# Fitting a minibinder to a fumarylacetoacetase-like protein

An arginine in a loop of the target, a fumarylacetoacetase-like C-terminal domain-containing protein from Pseudomonadota, hydrogen-bonds to the backbone of a minibinder's tail. The binder's helices meet a largely polar, charged surface.

Target: MKLVSFQTNHGPSLGVIDGDNVVDLGIARPDLPRELADLFRLGGDGLETALQSASSASSAARLPLEDITYLPPAGRTGKIICLGRNFAEHAAEGGNPPPEYPMVFLRTTTSLVGHEGAIIRPAISDHLDFEGELVAFIGKSGKNVPEGKALDIVAGYSVFNDGSMRDYQRINLIAGKNFDSTGGFGPAFVPASQLPPGGKDLRLQTRLNGQVVQDASTSEMIFDVAQTIAILSQVMTLEPGDVLMMGTPSGVGAARKPPLFMKPGDVCEVEIEGVGLLRNMIVQEGQP

Starting binder: MTNAERIARFRYLRKNGLLTKAERRAMVAALVSRYKAGLMTADELAYATRPDDVKPGDPPWLI

In silico complex, binder last:
């Protein structure tokens, strides 16, 4: 079973996806936190307790999955750590060698939008590009984490579209990666126990209006989740609620001839085998 | 197989449209695995994966 973050009249709530329904934990288990980061901080069997609550939930706590308004699964607190050039073919399509040390940058919460939310093309540029990525969630604190224990601090996985303004990225990386509502994140949190260790050996596809524009395996990551945790935890403490956006494969729009950018009315999907299908429509800033 | 032979085979198959999506994923994952194991250099992996129409040395802004 998977966890979803969704909007209610009383703020964000967590839900357990159960077939075509969601069990609203804000109703079924009001004693549990309303944010994934806080659920992880409970430690012990907190995550398993939340997931098991769905089987005993009353009908009053159940609502159709199609009726919820998705939020990003995390990123309201904690660090949003993103890897650049973590796929050799992607590095190479930009004329770059594979990096010898993880290339990282940060995204801000305001750049994120949930599943089926609108990805906004800014008024000042039409160079909005897609980047399908695996997300890893940190569930336990770690500093100087040995690579062999790194996956012990991973709570689970999700999907990300690292939406990028390429003309601004060329000038300033943070500007290119942090326009409001350019990063799709979701649809849900998948517990690590349901996936191969480190989210490896999973097919990643990005589709623009149904056309496959990226196709890769998560085994192509230069720095896998365990290596990334081991290296970055030497620099900083990783904390419950931090997320790692693991980089994108080749096929980004800016590297194509001619370039391919997302336009208002487009639908972009990022699908990772066993993790989920993230879908967002592109909307022009300042227009309905 | 030597690295040169592995690289030449991958590049030939790619150039000639002879790889399915699944085959490309498997071959690229294998090249990356060799690189991570210290059995292939960064220059070798960069060359293997470089598209035929991209030249090295362009200013690197794409991340």
């Amino acid at each position: 079973m998977k966890l979803v973050s969704f909007q209610t009249n009383h703020g964000p709530s967590l839900g357990v996806i159960d077939g075509d329904n969601v069990v609203d934990l804000g109703i079924a288990r009001p004693d549990l936190p309303r944010e994934l980061a806080d659920l992880f901080r409970l430690g012990g069997d907190g995550l398993e307790t939340a997931l098991q609550s769905a089987s005993s939930a009353s009908s009053a706590a159940r609502l159709p999955l199609e009726d919820i308004t998705y939020l990003p699964p995390a990123g309201r607190t904690g660090k949003i750590i993103c890897l650049g050039r973590n796929f050799a073919e992607h590095a190479a399509e930009g004329g770059n060698p594979p990096p010898e040390y993880p290339m990282v940058f940060l995204r801000t919460t305001t750049s994120l939008v949930g599943h089926e939310g609108a990805i906004i093309r800014p008024a000042i540029s039409d160079h909005l590009d897609f980047e399908g990525e695996l997300v890893a969630f940190i569930g336990k604190s770690g500093k100087n984490v040995p690579e062999g224990k790194a996956l012990d601090i991973v709570a689970g996985y999700s999907v990300f579209n690292d939406g990028s303004m390429r003309d601004y990225q060329r000038i300033n990386l943070i500007a290119g990666k942090n326009f409001d509502s350019t990063g799709g994140f979701g649809p849900a949190f998948v517990p690590a126990s349901q996936l191969p260790p480190g989210g490896k050996d999973l097919r990643l596809q990005t589709r623009l209006n149904g056309q496959v524009v990226q196709d890769a395996s998560t085994s192509e990551m230069i720095f896998d989740v365990a290596q990334t945790i081991a290296i970055l935890s030497q620099v900083m403490t990783l904390e419950p609620g931090d997320v790692l956006m693991m980089g994108t494969p080749s096929g980004v729009g800016a590297a194509r001839k001619p370039p391919l950018f997302m336009k208002p009315g487009d639908v972009c999907e990022v699908e990772i085998e066993g993790v989920g299908l993230l879908r967002n429509m592109i909307v022009q800033e300042g227009q309905p | 197989m030597t690295n040169a032979e592995r690289i030449a085979r991958f590049r030939y198959l790619r150039k000639n449209g002879l790889l399915t999506k699944a085959e490309r994923r498997a071959m690229v994952a294998a090249l990356v695995s060799r690189y991570k194991a210290g059995l292939m250099t960064a220059d070798e992996l960069a060359y293997a994966t470089r598209p035929d129409d991209v030249k090295p040395g362009d200013p690197p802004w794409l991340i």

All structures and effects on binding here come from computation, not experiment. Residues numbered up to 63 belong to the binder, and higher numbers to the target. Each variant is compared with the reference, the best design so far.

## 1. A29S

Problem: Ala29, in helix 2, rests against the target's Ser219. What does adding a hydroxyl do?

Solution: A29S is predicted to stabilize the complex and is kept. Ser29 only grazes Ser217, Ser219 and Glu220, but may suit these polar surroundings better.

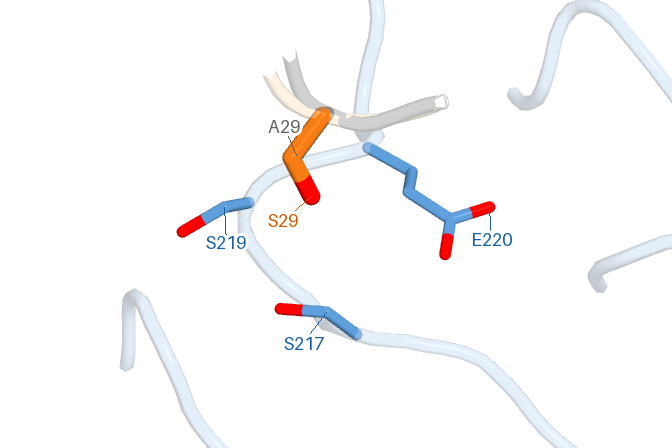
A29S beside Ser217, Ser219 and Glu220, with the old side chain gray, the new one orange and target residues blue. Dashes in these pictures mark polar contacts in a single prediction; the text counts only contacts that most of the models share.

## 2. D43E+P51N

Problem: Asp43, in helix 3, has no lasting target contact, while loop residue Pro51 touches Ala92 and Glu93. How does changing both fare?

Solution: The pair is predicted to stabilize the complex and joins the reference. Glu43 still lacks a partner, and Asn51 retains only Ala92, so these contacts leave the gain unexplained.

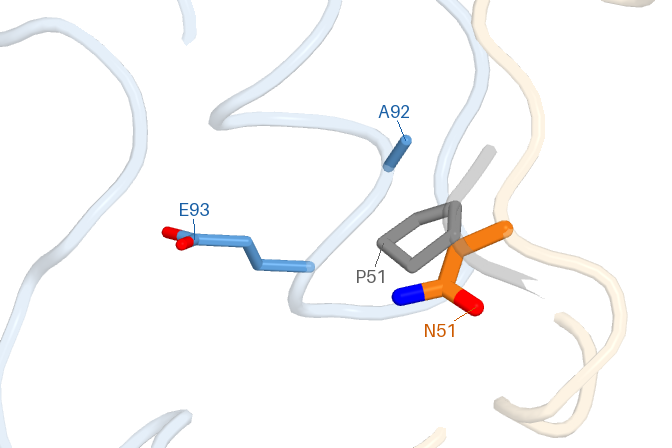
P51N with target Ala92 and Glu93.

## 3. K36H+R50I

Problem: Lys36, in helix 2, forms a salt bridge with Asp224, touches Ile222, and hydrogen-bonds to Gln227 and the Met221 backbone. Loop residue Arg50 grazes Ala92. What follows from replacing them?

Solution: Strong destabilization is predicted. His36 bonds to Gln227 and the Ile222 backbone, without the salt bridge, and Ile50 still grazes Ala92. Histidine may fit poorly, though either mutation could be responsible.

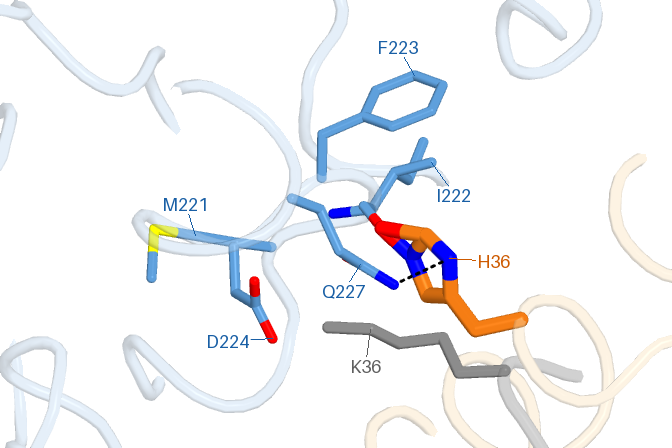
K36H with target Met221, Ile222, Asp224 and Gln227.

## 4. V32L+L62S

Problem: Val32, in helix 2, meets Glu220 and Ile222. In the tail, Leu62 nestles among His90, Glu93, Gly94 and Val252. What if the first grows and the second shrinks?

Solution: This variant is predicted to destabilize the complex greatly. Leu32 keeps both partners, but Ser62 makes only glancing contacts, and both it and Pro60 lose their backbone bonds to Arg85. Lost nonpolar packing is a plausible cause.

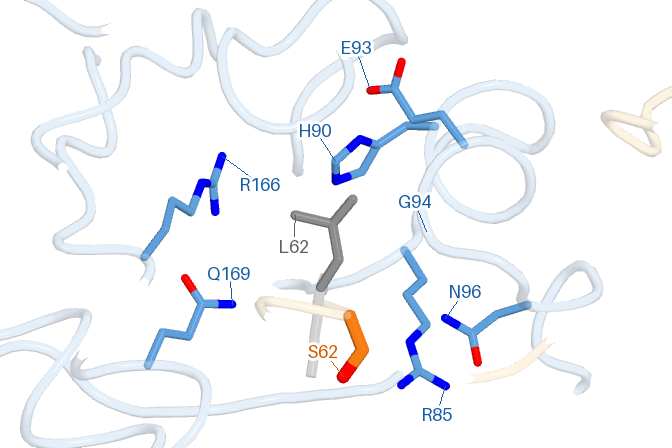
L62S with target Arg85, His90, Glu93 and Gly94.

## 5. P56W+L62F

Problem: Loop residue Pro56 skims Gly95, and Leu62 lies against His90 and Val252. How do aromatic rings fare at both positions?

Solution: Together they are predicted to destabilize the complex sharply. Trp56 spreads over Gly95 to Pro97, and Phe62 adds Arg166, Ala254 and Ala255, yet backbone bonds to Arg85 and Gly94 disappear. The extra bulk may displace the tail.

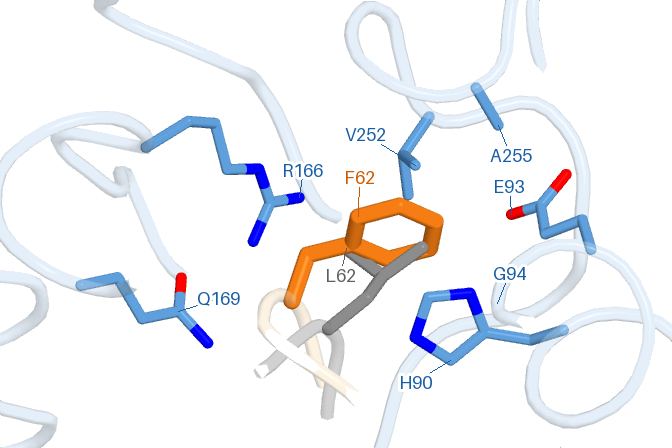
L62F with target His90, Arg166, Val252 and Ala255.

## 6. R24E+S29Q

Problem: Arg24, in helix 2, forms salt bridges with Glu89 and Glu220 and bonds to the Asp215 backbone. Ser29 lightly touches Ser219 and its neighbors. What comes of reversing one charge and lengthening the serine?

Solution: The prediction is a large destabilization. The binder cannot be placed reliably, so its new contacts are unknown. Repulsion between Glu24 and the target's glutamates is a likely contributor.

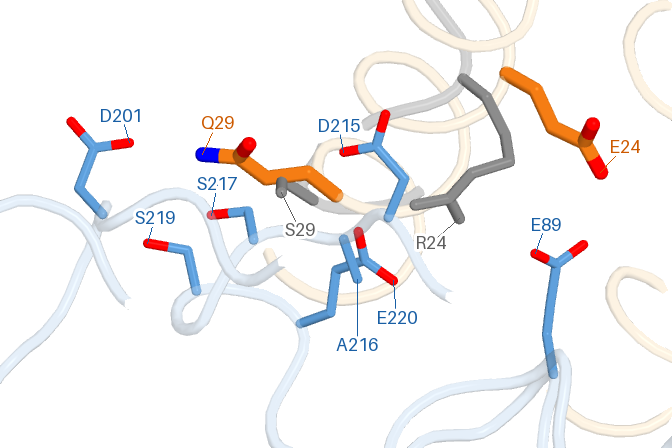
R24E+S29Q with target Glu89, Asp215, Ser219 and Glu220.

## 7. L45F+L62M

Problem: Leu45, in helix 3, leans on Pro98, and Leu62 on His90 and Val252. What happens with other hydrophobic side chains?

Solution: These mutations are predicted to destabilize the complex severely. No trustworthy bound arrangement emerges. Shape may matter beyond hydrophobicity, but the two effects cannot be separated.

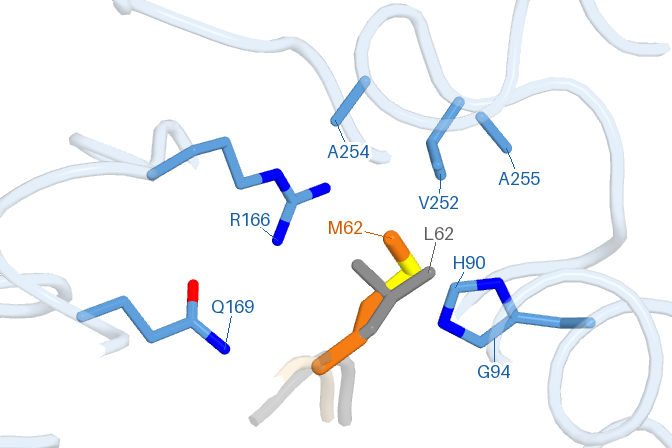
L62M with target His90, Gly94 and Val252.

## 8. V32I+D58E

Problem: Val32 touches Glu220 and Ile222, while loop residue Asp58 pairs backbone to backbone with Gly94. What does an extra carbon in each do?

Solution: Predicted stability hardly moves, and the reference stays. Ile32 loses Ile222 and Glu58 loses the bond, perhaps offset by new contacts such as Val54 against Glu93.

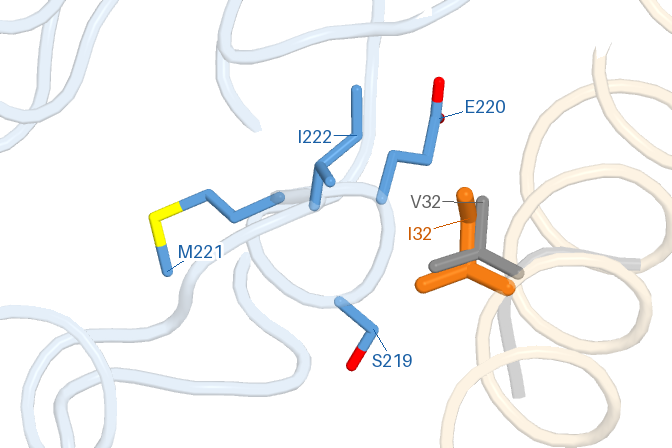
V32I with target Glu220 and Ile222.

## 9. A22E+P59A

Problem: Ala22, in helix 2, has no regular target partner, and the tail's Pro59 lies against Gly94. What results from adding a charge and removing a ring?

Solution: This variant is predicted to stabilize the complex and becomes the reference. Glu22 makes no lasting contact, while Ala59 takes over from Asp58 in bonding to Gly94 and also bonds to Asn96. Alanine has the backbone NH that proline lacks, which may help, although Glu22 could contribute too.

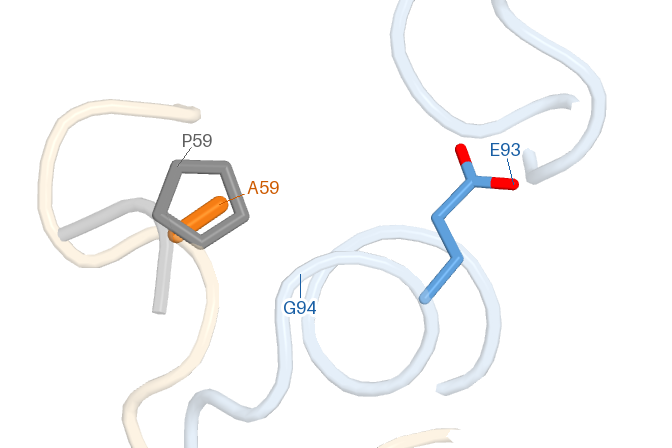
P59A with target Glu93 and Gly94.

## 10. D53F

Problem: Loop residue Asp53 holds Lys257 through a salt bridge and a backbone hydrogen bond. How does phenylalanine compare?

Solution: The complex is predicted to be about as stable, so Asp53 stays. Phe53 rests against Lys257, suggesting that packing compensates or that the polar contacts add little.

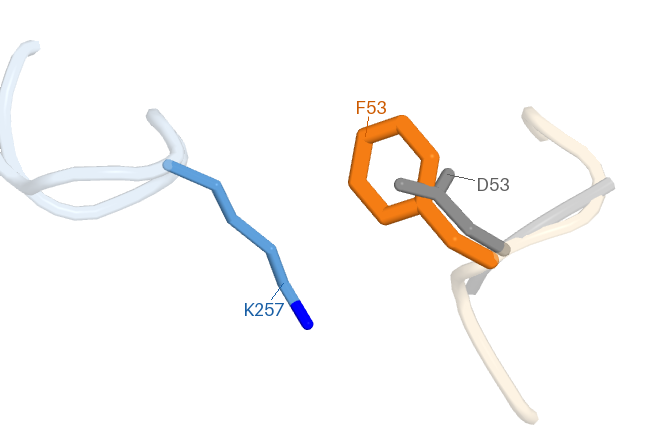
D53F with target Lys257.

## 11. S29D+K36H

Problem: Ser29 now sits against Ser219, and Lys36 still engages Met221, Ile222, Asp224 and Gln227. What do aspartate and histidine do together?

Solution: They are predicted to destabilize the complex strongly. Asp29 lies near the target's Asp201, inviting repulsion, and His36 again bonds to Ile222 and Gln227. Either mutation may be costly.

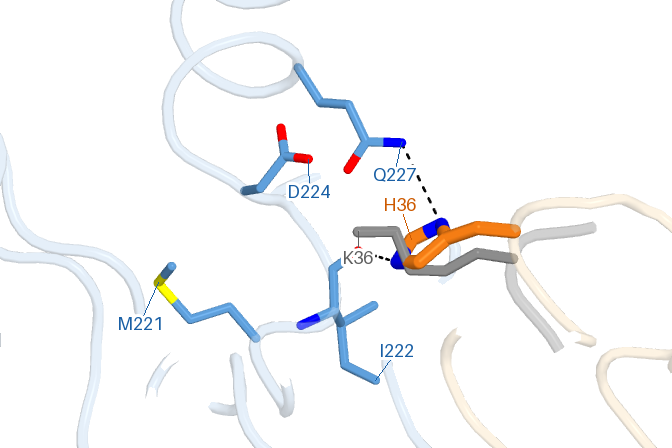
K36H with target Met221, Ile222, Asp224 and Gln227.

## 12. K21H+K36R

Problem: In helix 2, Lys21 touches Asp215 and Lys36 pairs with Asp224. What if both lysines are exchanged?

Solution: Little change in stability is predicted, and neither mutation is kept. His21 still touches Asp215, and Arg36 preserves the salt bridge and the Gln227 bond, which probably explains the similarity.

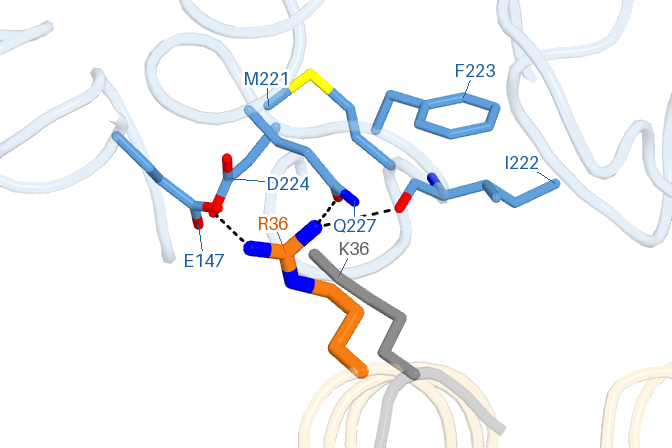
K36R with target Ile222, Asp224 and Gln227.

## 13. K36N

Problem: Lys36 pairs with Asp224 but also sits near the positive Lys200. How does a short, neutral amide fare?

Solution: K36N is predicted to leave stability essentially unchanged, and the reference stands. Asn36 bonds to Gln227 and the Ile222 backbone. The salt bridge thus seems dispensable, and its loss alone is unlikely to explain the His36 variants.

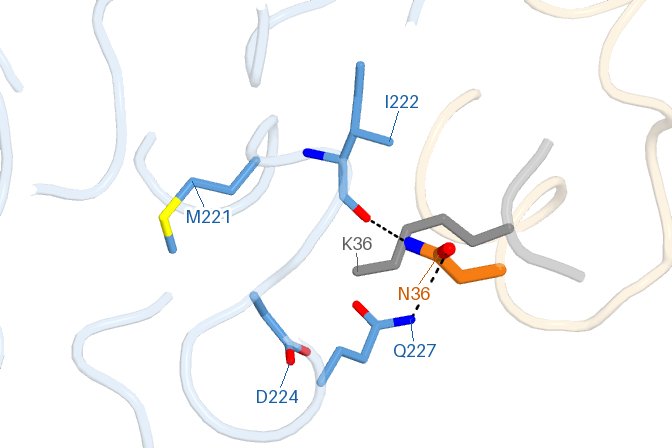
K36N with target Ile222, Asp224 and Gln227.

## 14. D53E+P60E

Problem: Asp53 pairs with Lys257, and the Pro60 backbone bonds to Arg85. What does glutamate do at both positions?

Solution: The predicted effect is roughly neutral, and the pair is dropped. Glu53 scarcely reaches Lys257, while Glu60 retains the Arg85 bond, which apparently does not require proline.

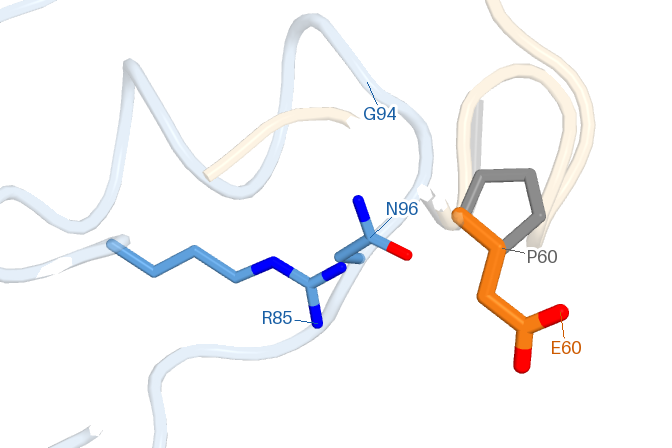
P60E with target Arg85, Gly94 and Asn96.

## What this target wants

The best design carries A22E+A29S+D43E+P51N+P59A and is predicted to form a far more stable complex than the starting binder.

Final binder: MTNAERIARFRYLRKNGLLTKEERRAMVSALVSRYKAGLMTAEELAYATRNDDVKPGDAPWLI

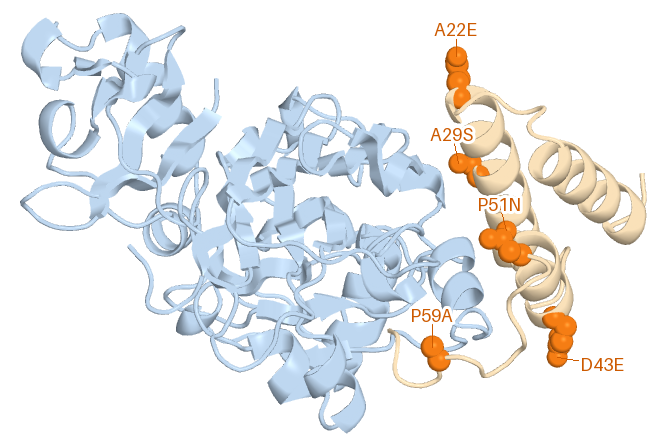
The final complex, with the target pale blue, the binder pale orange and side chains that differ from the start as orange spheres.

The predictions favor a tail whose backbone bonds to Arg85 and the Gly94 loop, with alanine at 59. Its hydrophobic residues supply packing: Trp61 against Arg166, Gln169 and Arg170, Leu62 against His90 and Val252, and Ile63 against Phe105 and Leu173.

Along the helices, the favored design sets Arg24 and Arg25 against acidic residues, a small polar serine at 29, and Leu45 on Pro98. Position 36 accepts lysine, arginine or asparagine, and position 53 is also tolerant.

The predictions discourage replacing Leu62, placing acids at 24 or 29, and using histidine at 36, though each warning rests on paired mutations.